Student: What is the target?

Tutor: It is a protein from a Euryarchaeota archaeon, containing the N-terminal domain of the transcription regulator TrmB.

Student: Here is the target sequence: MHLYRGQGMKAPARISSGKGTCRDVLRCIFGLGEVEIEIYRRLLRLGPSRIEALQLSISRDKSTLYRALQRLIEAGLVDREVKNLKRGGQFHEYSAAPPEEIREWVRLCMNDWIDNLREAFDKFDIV

And the starting design, an 84-residue minibinder: PTALEKLEAKIDEMASVLDRVAKLAATDPDAVVLYIELLKSMAQFQNELFDAAGKGQITKKQIYDLADRIEDVFKDYKEKIDAQ

Computed backbone of the complex, before any changes:
Amino acid sequence: MHLYRGQGMKAPARISSGKGTCRDVLRCIFGLGEVEIEIYRRLLRLGPSRIEALQLSISRDKSTLYRALQRLIEAGLVDREVKNLKRGGQFHEYSAAPPEEIREWVRLCMNDWIDNLREAFDKFDIV
Amino acid sequence: PTALEKLEAKIDEMASVLDRVAKLAATDPDAVVLYIELLKSMAQFQNELFDAAGKGQITKKQIYDLADRIEDVFKDYKEKIDAQ
Repeated sequence: MHLYRGQGMKAPARISSGKGTCRDVLRCIFGLGEVEIEIYRRLLRLGPSRIEALQLSISRDKSTLYRALQRLIEAGLVDREVKNLKRGGQFHEYSAAPPEEIREWVRLCMNDWIDNLREAFDKFDIV
Repeated sequence: PTALEKLEAKIDEMASVLDRVAKLAATDPDAVVLYIELLKSMAQFQNELFDAAGKGQITKKQIYDLADRIEDVFKDYKEKIDAQ
């Protein structure tokens, strides 16, 4: 295991569980818009947050925030944790993946992307 | 240089820019946001390339055009990084 257990950024399970390529992760990142980026920035500054706290700081309805959070989770930028209340019930807490973990994972993806481009060029005659 | 060699050189420059932003992101949350935006640009270029490959043709002109667009996009990000 080359990743640190407590610090590793995880690609979404479908991407990381097989031989998922960095193309799949970059496609997830490609789908991220201004709302997703704003949420990620706020989570970096606020720390772990519930949807209600995010809604107070971002002027968007809950359905928009949930969709954006799901995209961030699929891209590996946000973790979701289920927490239990002492008196029963559950809530979700969202946290930003640490920047240094994102950098390392993205660097690996970038190398893979470059390799895929070279392979594509070798497959096609580009004279 | 060949079209492939030109594109590879621009990809190397792009990798260097992304490395700079990634190192900054270790200490500055705003640099992480910039890094994500750079990755989105990379994903767009990758999708365009593999879409063309899926259609069974990548032309020399398409490769030169892609290299030029990569240069233009990352010139903007270099200026943003240097202004910080």

Where does it sit?

Tutor: On a mostly helical, hydrophobic surface including target L26, I29, F30, M110, W113 and F121, bordered by arginines. Every structure and binding outcome here is computed, and none comes from measurement.

Student: The first mutant is R20K/E37K/I58V. Binder R20 has no lasting contact, E37 grazes target I37, and loop residue I58 grazes target F124 and D125. True or false: the predictions favor it over the start.

Tutor: False; predicted binding is about the same, so the start stays. V58 settles against target F121, while neither lysine finds a steady partner.

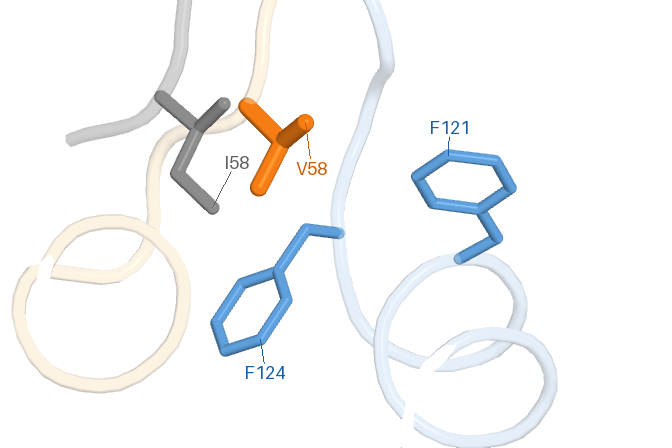
I58V near target F121 and F124, with the old side chain gray, the new one orange and target residues blue. Dashes in these pictures mark polar contacts in a single prediction; some don't hold up in repeat predictions, and the text doesn't count them.

Student: In binder helix 2, I36 contacts target I37, Y40 and L77, L39 contacts target I29 and V106, and A43 contacts target L26 and F30. Is I36Y/L39F/A43F likely to strengthen binding?

Tutor: No, it probably weakens it. No reliable placement emerges; these aromatic rings may be too bulky where smaller groups already fit.

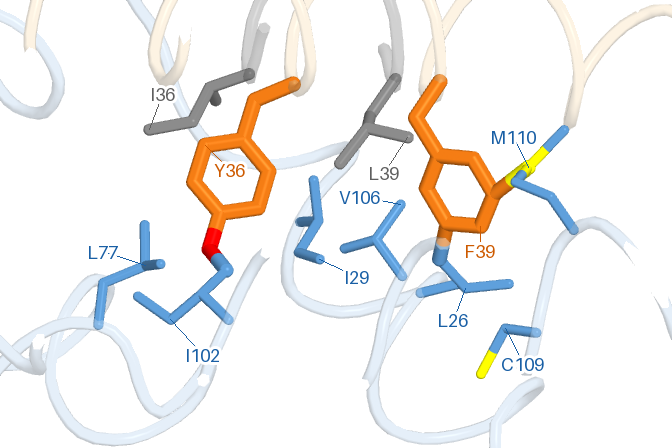
I36Y and L39F near target I29, L77 and V106.

Student: Binder K23 brushes target R103 and Q57 brushes target F124. K40 lies against target I29 and F30 and hydrogen-bonds to the L32 backbone. Might K23M/K40F/Q57E be expected to bind more poorly?

Tutor: Yes, poorer binding is expected, with an uncertain pose. Phenylalanine cannot make lysine's hydrogen bond, although the other replacements could also be responsible.

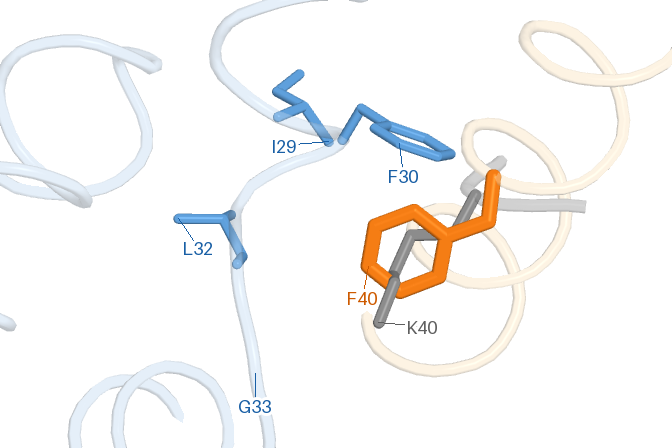
K40F near target I29, F30 and L32.

Student: Binder D30 forms a salt bridge with target R41, L39 meets target I29 and V106, and Q44 rests on target F30. Predicted gain, loss or no change from D30W/L39I/Q44F?

Tutor: Loss, with no dependable pose. Tryptophan removes the charge facing R41, and isoleucine's early branch may fit poorly. The start remains the best design so far.

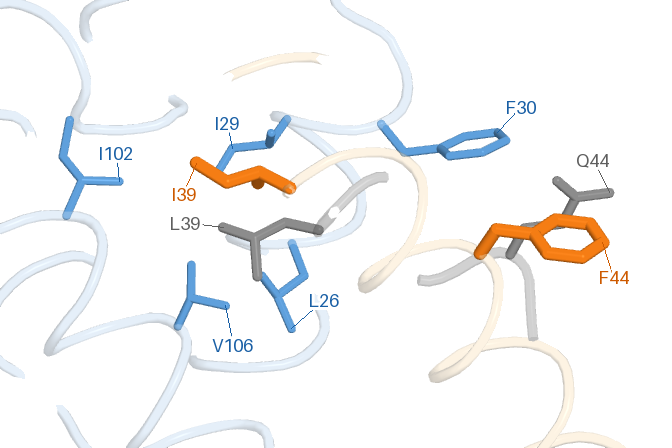
L39I and Q44F near target I29, F30 and V106.

Student: Binder A26, in a loop, and S41, in helix 2, lack steady contacts, while I58 grazes target F124 and D125. True or false: A26P/S41V/I58V is predicted to favor binding.

Tutor: True, and it becomes the best design so far. P26 brushes target E100 and R103, and V41 has no steady partner. V58 contacts target F121 and makes backbone hydrogen bonds with D125 and V127. Proline may stiffen the loop, but no single replacement can take the credit, and I58V also appeared in a neutral mutant.

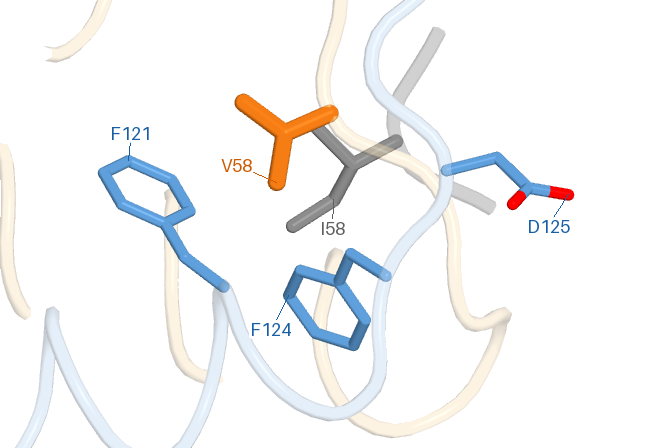
I58V near target F121, F124 and D125.

Student: Now binder L4 touches target F121, I36 touches target I37 and L77, and Q44 touches target F30. Is L4M/I36Q/Q44I likely to strengthen binding?

Tutor: No, it probably weakens it greatly, and the pose is unresolved. Glutamine's polar amide may suit the hydrophobic patch around position 36 poorly.

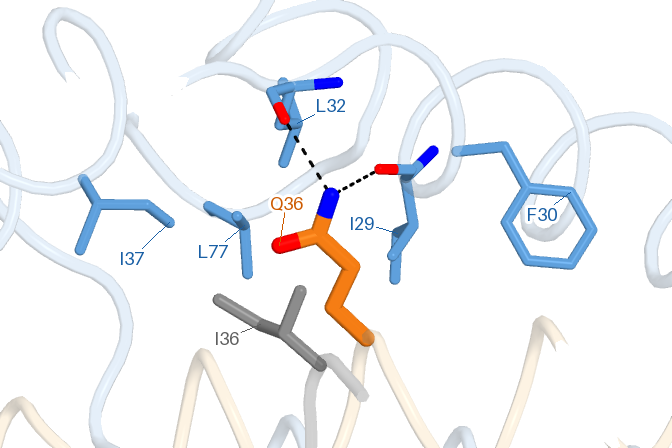
I36Q near target L32, I37 and L77.

Student: Binder A15 contacts target M110, and V32 contacts target Y40, P99 and I102. L39 nestles among target L26, I29, W105, V106 and C109. Might A15D/V32W/L39M be expected to bind more poorly?

Tutor: Yes, much poorer binding is expected, even though D15 gains a salt bridge with target R107. W32 reaches target L44 but loses I102, and M39 loses C109. A new charge pair perhaps cannot offset disturbed hydrophobic packing.

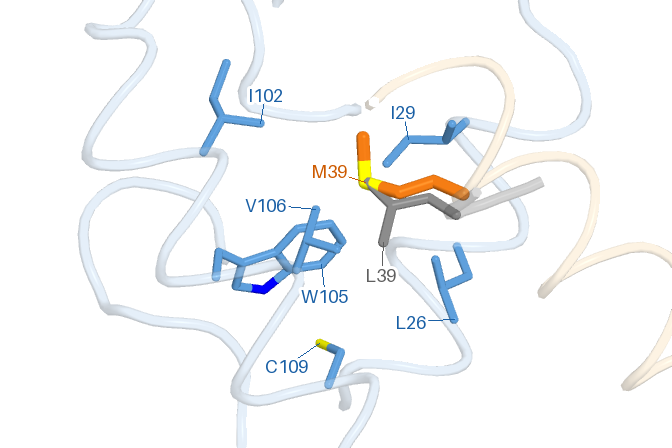
L39M near target L26, I29, W105, V106 and C109.

Student: Binder L7 skims target L117, E37 skims target I37, and L39 occupies that same pocket. Predicted gain, loss or no change from L7I/E37D/L39V?

Tutor: A large loss, without a trustworthy pose. Valine may underfill the pocket. Mutants carrying phenylalanine, isoleucine, methionine or valine there all fare worse, suggesting that leucine's shape matters, though each has other replacements too.

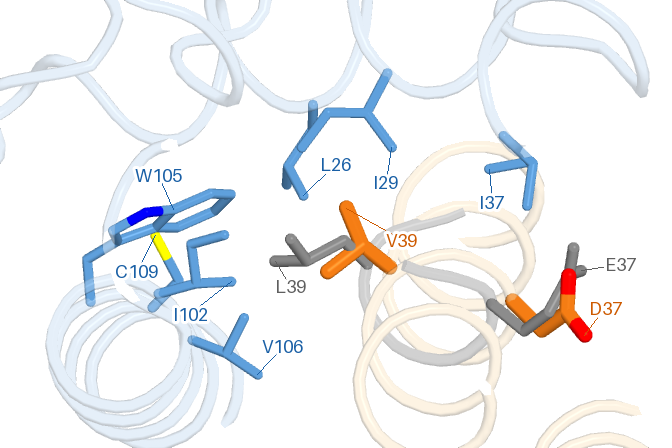
L39V and E37D near target L26, I29, I37 and V106.

Student: Binder L4 meets target F121, D19 pairs with target R107, and V32 sits against target Y40, P99 and I102. True or false: L4I/D19Q/V32F is predicted to favor binding.

Tutor: False; it should strongly disfavor binding, and its placement is unclear. Glutamine gives up the salt bridge, and phenylalanine, like tryptophan earlier, may be oversized for position 32.

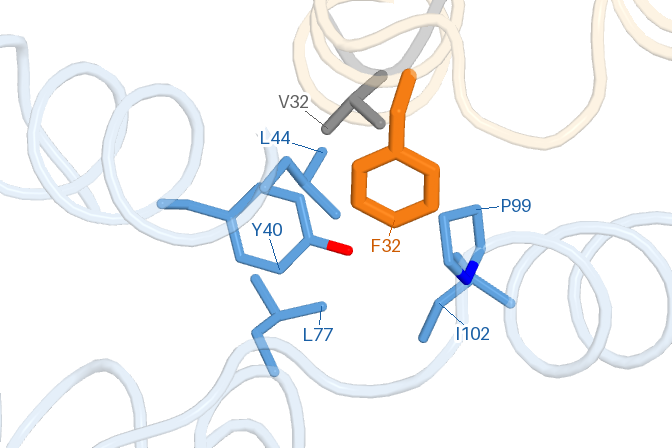
V32F near target Y40, P99 and I102.

Student: Binder F45 covers target W113 and L117, L49 covers target L117 and A120, and L66 in helix 3 touches target W113. Is F45I/L49T/L66K likely to strengthen binding?

Tutor: No, it probably weakens it. I45 only grazes W113, T49 contacts W113 and L117, and K66 has no steady partner. The binder shifts and loses its salt bridge to target R41. Thinner hydrophobic cover around W113 is a plausible cause.

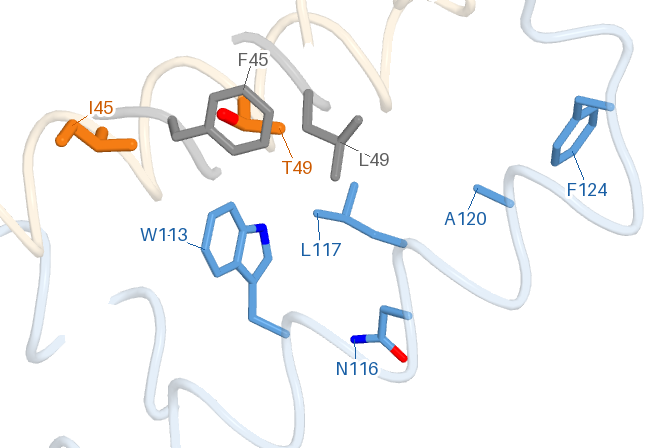
L49T and F45I near target W113, L117 and A120.

Student: Binder K40 contacts target I29, F30 and L32, with its hydrogen bond to that backbone. M42 contacts target C109, M110 and W113, and A43 contacts target L26 and F30. Might K40V/M42K/A43V be expected to bind more poorly?

Tutor: No; it should bind better, and becomes the best design so far. V40 trades the old contacts for target Y4, K42 keeps M110 and W113, and V43 keeps L26 and F30. Elsewhere, binder L7 and F45 reach target F121. Valine may fill the space at 43 better than alanine, but the contacts do not clearly explain the gain.

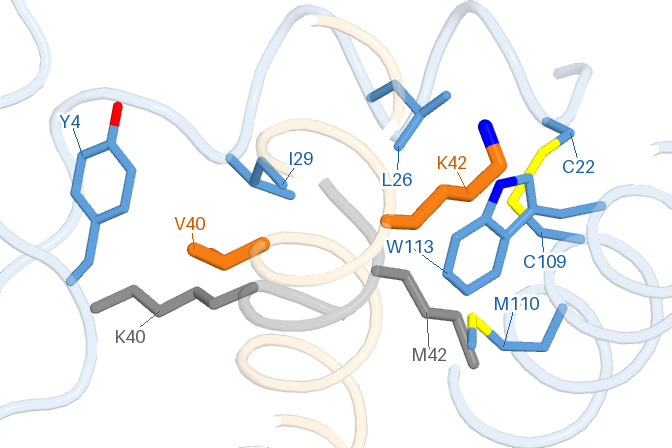
M42K and K40V near target Y4, I29, M110 and W113.

Student: Binder V21 brushes target R103, V41 brushes target W113, and L49 now lies against target F124. Predicted gain, loss or no change from V21G/V41L/L49W?

Tutor: A large loss, with no credible pose. Glycine may loosen helix 1, and tryptophan may crowd the surface near F124.

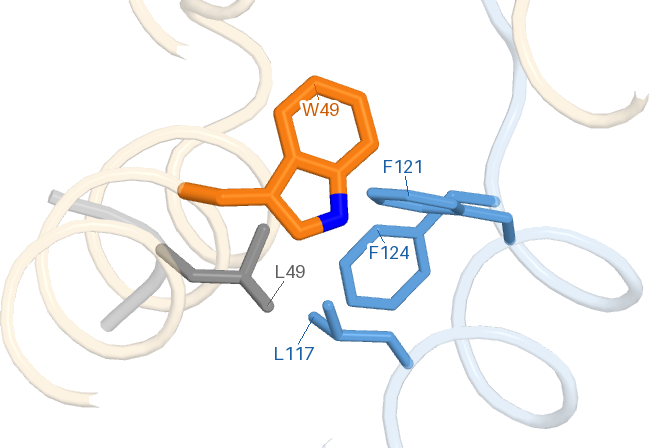
L49W, laid onto the earlier design's pose, near target L117, F121 and F124.

Student: Binder K42 contacts target M110 and W113, Q46 contacts W113, and loop residue G56 makes a backbone hydrogen bond with target D125. True or false: K42L/Q46V/G56L is predicted to favor binding.

Tutor: False; predicted binding is far weaker. The pose shifts, L42 and V46 touch only W113, and L56 has no lasting partner. Binder L4 and L7 also leave target F121. Losing M110 may matter, as may the shorter, nonpolar side chain at 46.

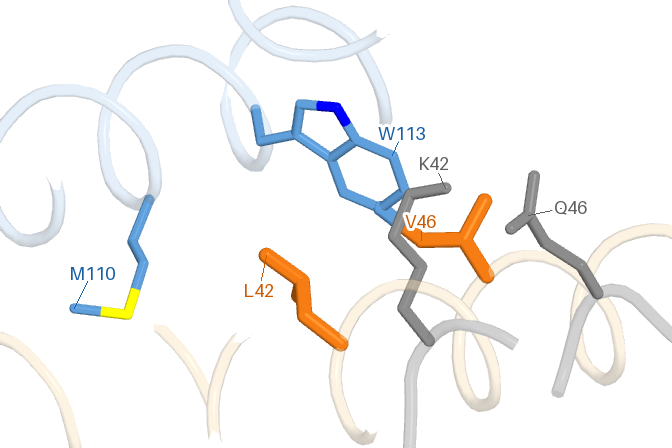
K42L and Q46V near target M110 and W113, with the old binder laid onto the new pose.

Student: Binder I11 touches target I114, L18 grazes target R103, and K60 makes a backbone hydrogen bond with target V127. Is I11M/L18E/K60D likely to strengthen binding?

Tutor: No, it probably weakens it sharply, leaving the pose in doubt. Glutamate may disrupt the packing of helix 1, and aspartate may be repelled by the target's acidic tail.

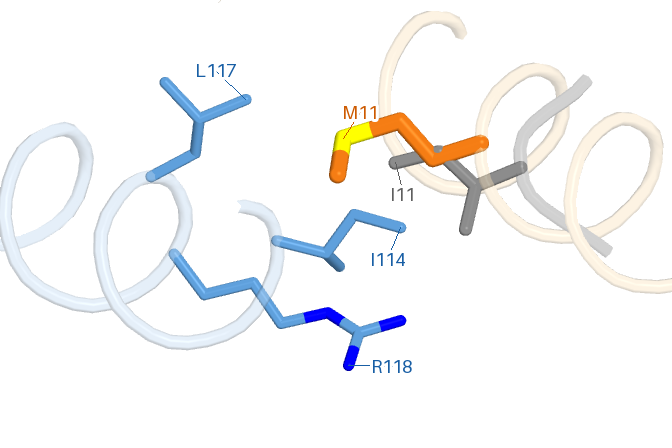
I11M, laid onto the earlier design's pose, near target I114, L117 and R118.

Student: Binder L7 rests on target F121, D28 brushes target P99, and D30 pairs with target R41. Might L7F/D28I/D30E be expected to bind more poorly?

Tutor: Yes, far poorer binding is expected, with no convincing placement. Glutamate keeps the charge, so the extra bulk at 7 or losing an aspartate that could cap helix 2 may matter more.

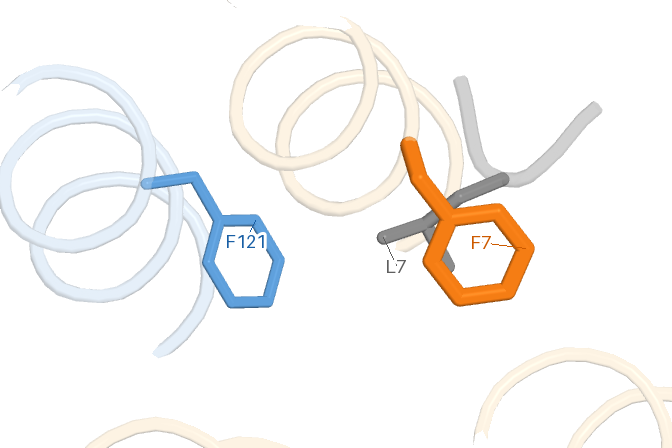
L7F, laid onto the earlier design's pose, near target F121.

Student: Binder V40 touches target Y4, K42 touches target M110 and W113, and G56 bonds to the backbone of target D125. Predicted gain, loss or no change from V40K/K42M/G56L?

Tutor: A large gain, and it is carried forward. The pose shifts, taking binder L4 and L7 off target F121. K40 regains target I29, F30 and the hydrogen bond to the L32 backbone, M42 contacts M110 and W113, and L56 meets target I126. Methionine plausibly suits that nonpolar patch better than lysine. The earlier gain may therefore have come despite K40V/M42K, and G56L's effect may depend on its companions.

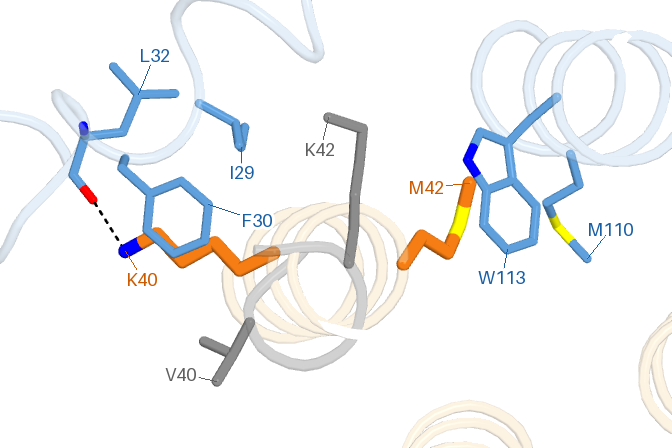
K42M and V40K near target I29, F30, L32, M110 and W113, with the old binder laid onto the new pose.

Student: Which design is best overall?

Tutor: That last mutant, which has a confidently modelled interface and is predicted to bind far better than the start. Its net replacements are A26P/S41V/A43V/G56L/I58V.

Its sequence is: PTALEKLEAKIDEMASVLDRVAKLAPTDPDAVVLYIELLKVMVQFQNELFDAAGKLQVTKKQIYDLADRIEDVFKDYKEKIDAQ

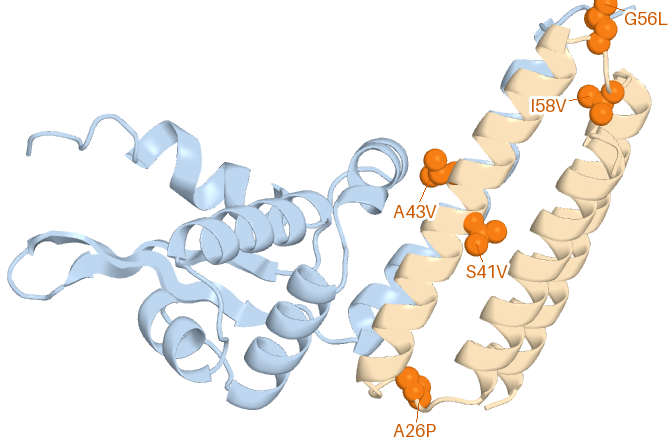
The final complex, with the target pale blue, the binder pale orange and side chains that differ from the start as orange spheres.

Student: What does this target want from a binder?

Tutor: The predictions favor a helix 2 with moderately sized hydrophobic side chains: V32 against target Y40, P99 and I102, I36 against target I29, L32 and L77, L39 against target L26 and I29, and V43 against target L26 and F30. Farther along, binder M42, F45, L49 and F50 cover the strip formed by target M110, W113, L117 and F121. Helix 3 adds I63, I70 and F74 along that strip, and loop residue L56 reaches target I126.

Polar groups are favored where they have partners: binder K40 at the target's L32 backbone, Q46 at target W113, D30 at target R41, and D68 and E71 at target R118. Binder P26 contributes a backbone hydrogen bond to target E100.

The predictions argue against aromatic bulk at binder positions 32, 36 and 39, a polar group at 36, replacing L39 at all, and thinning the cover over target W113. These are inferences from combined replacements, so no position's preference is established on its own.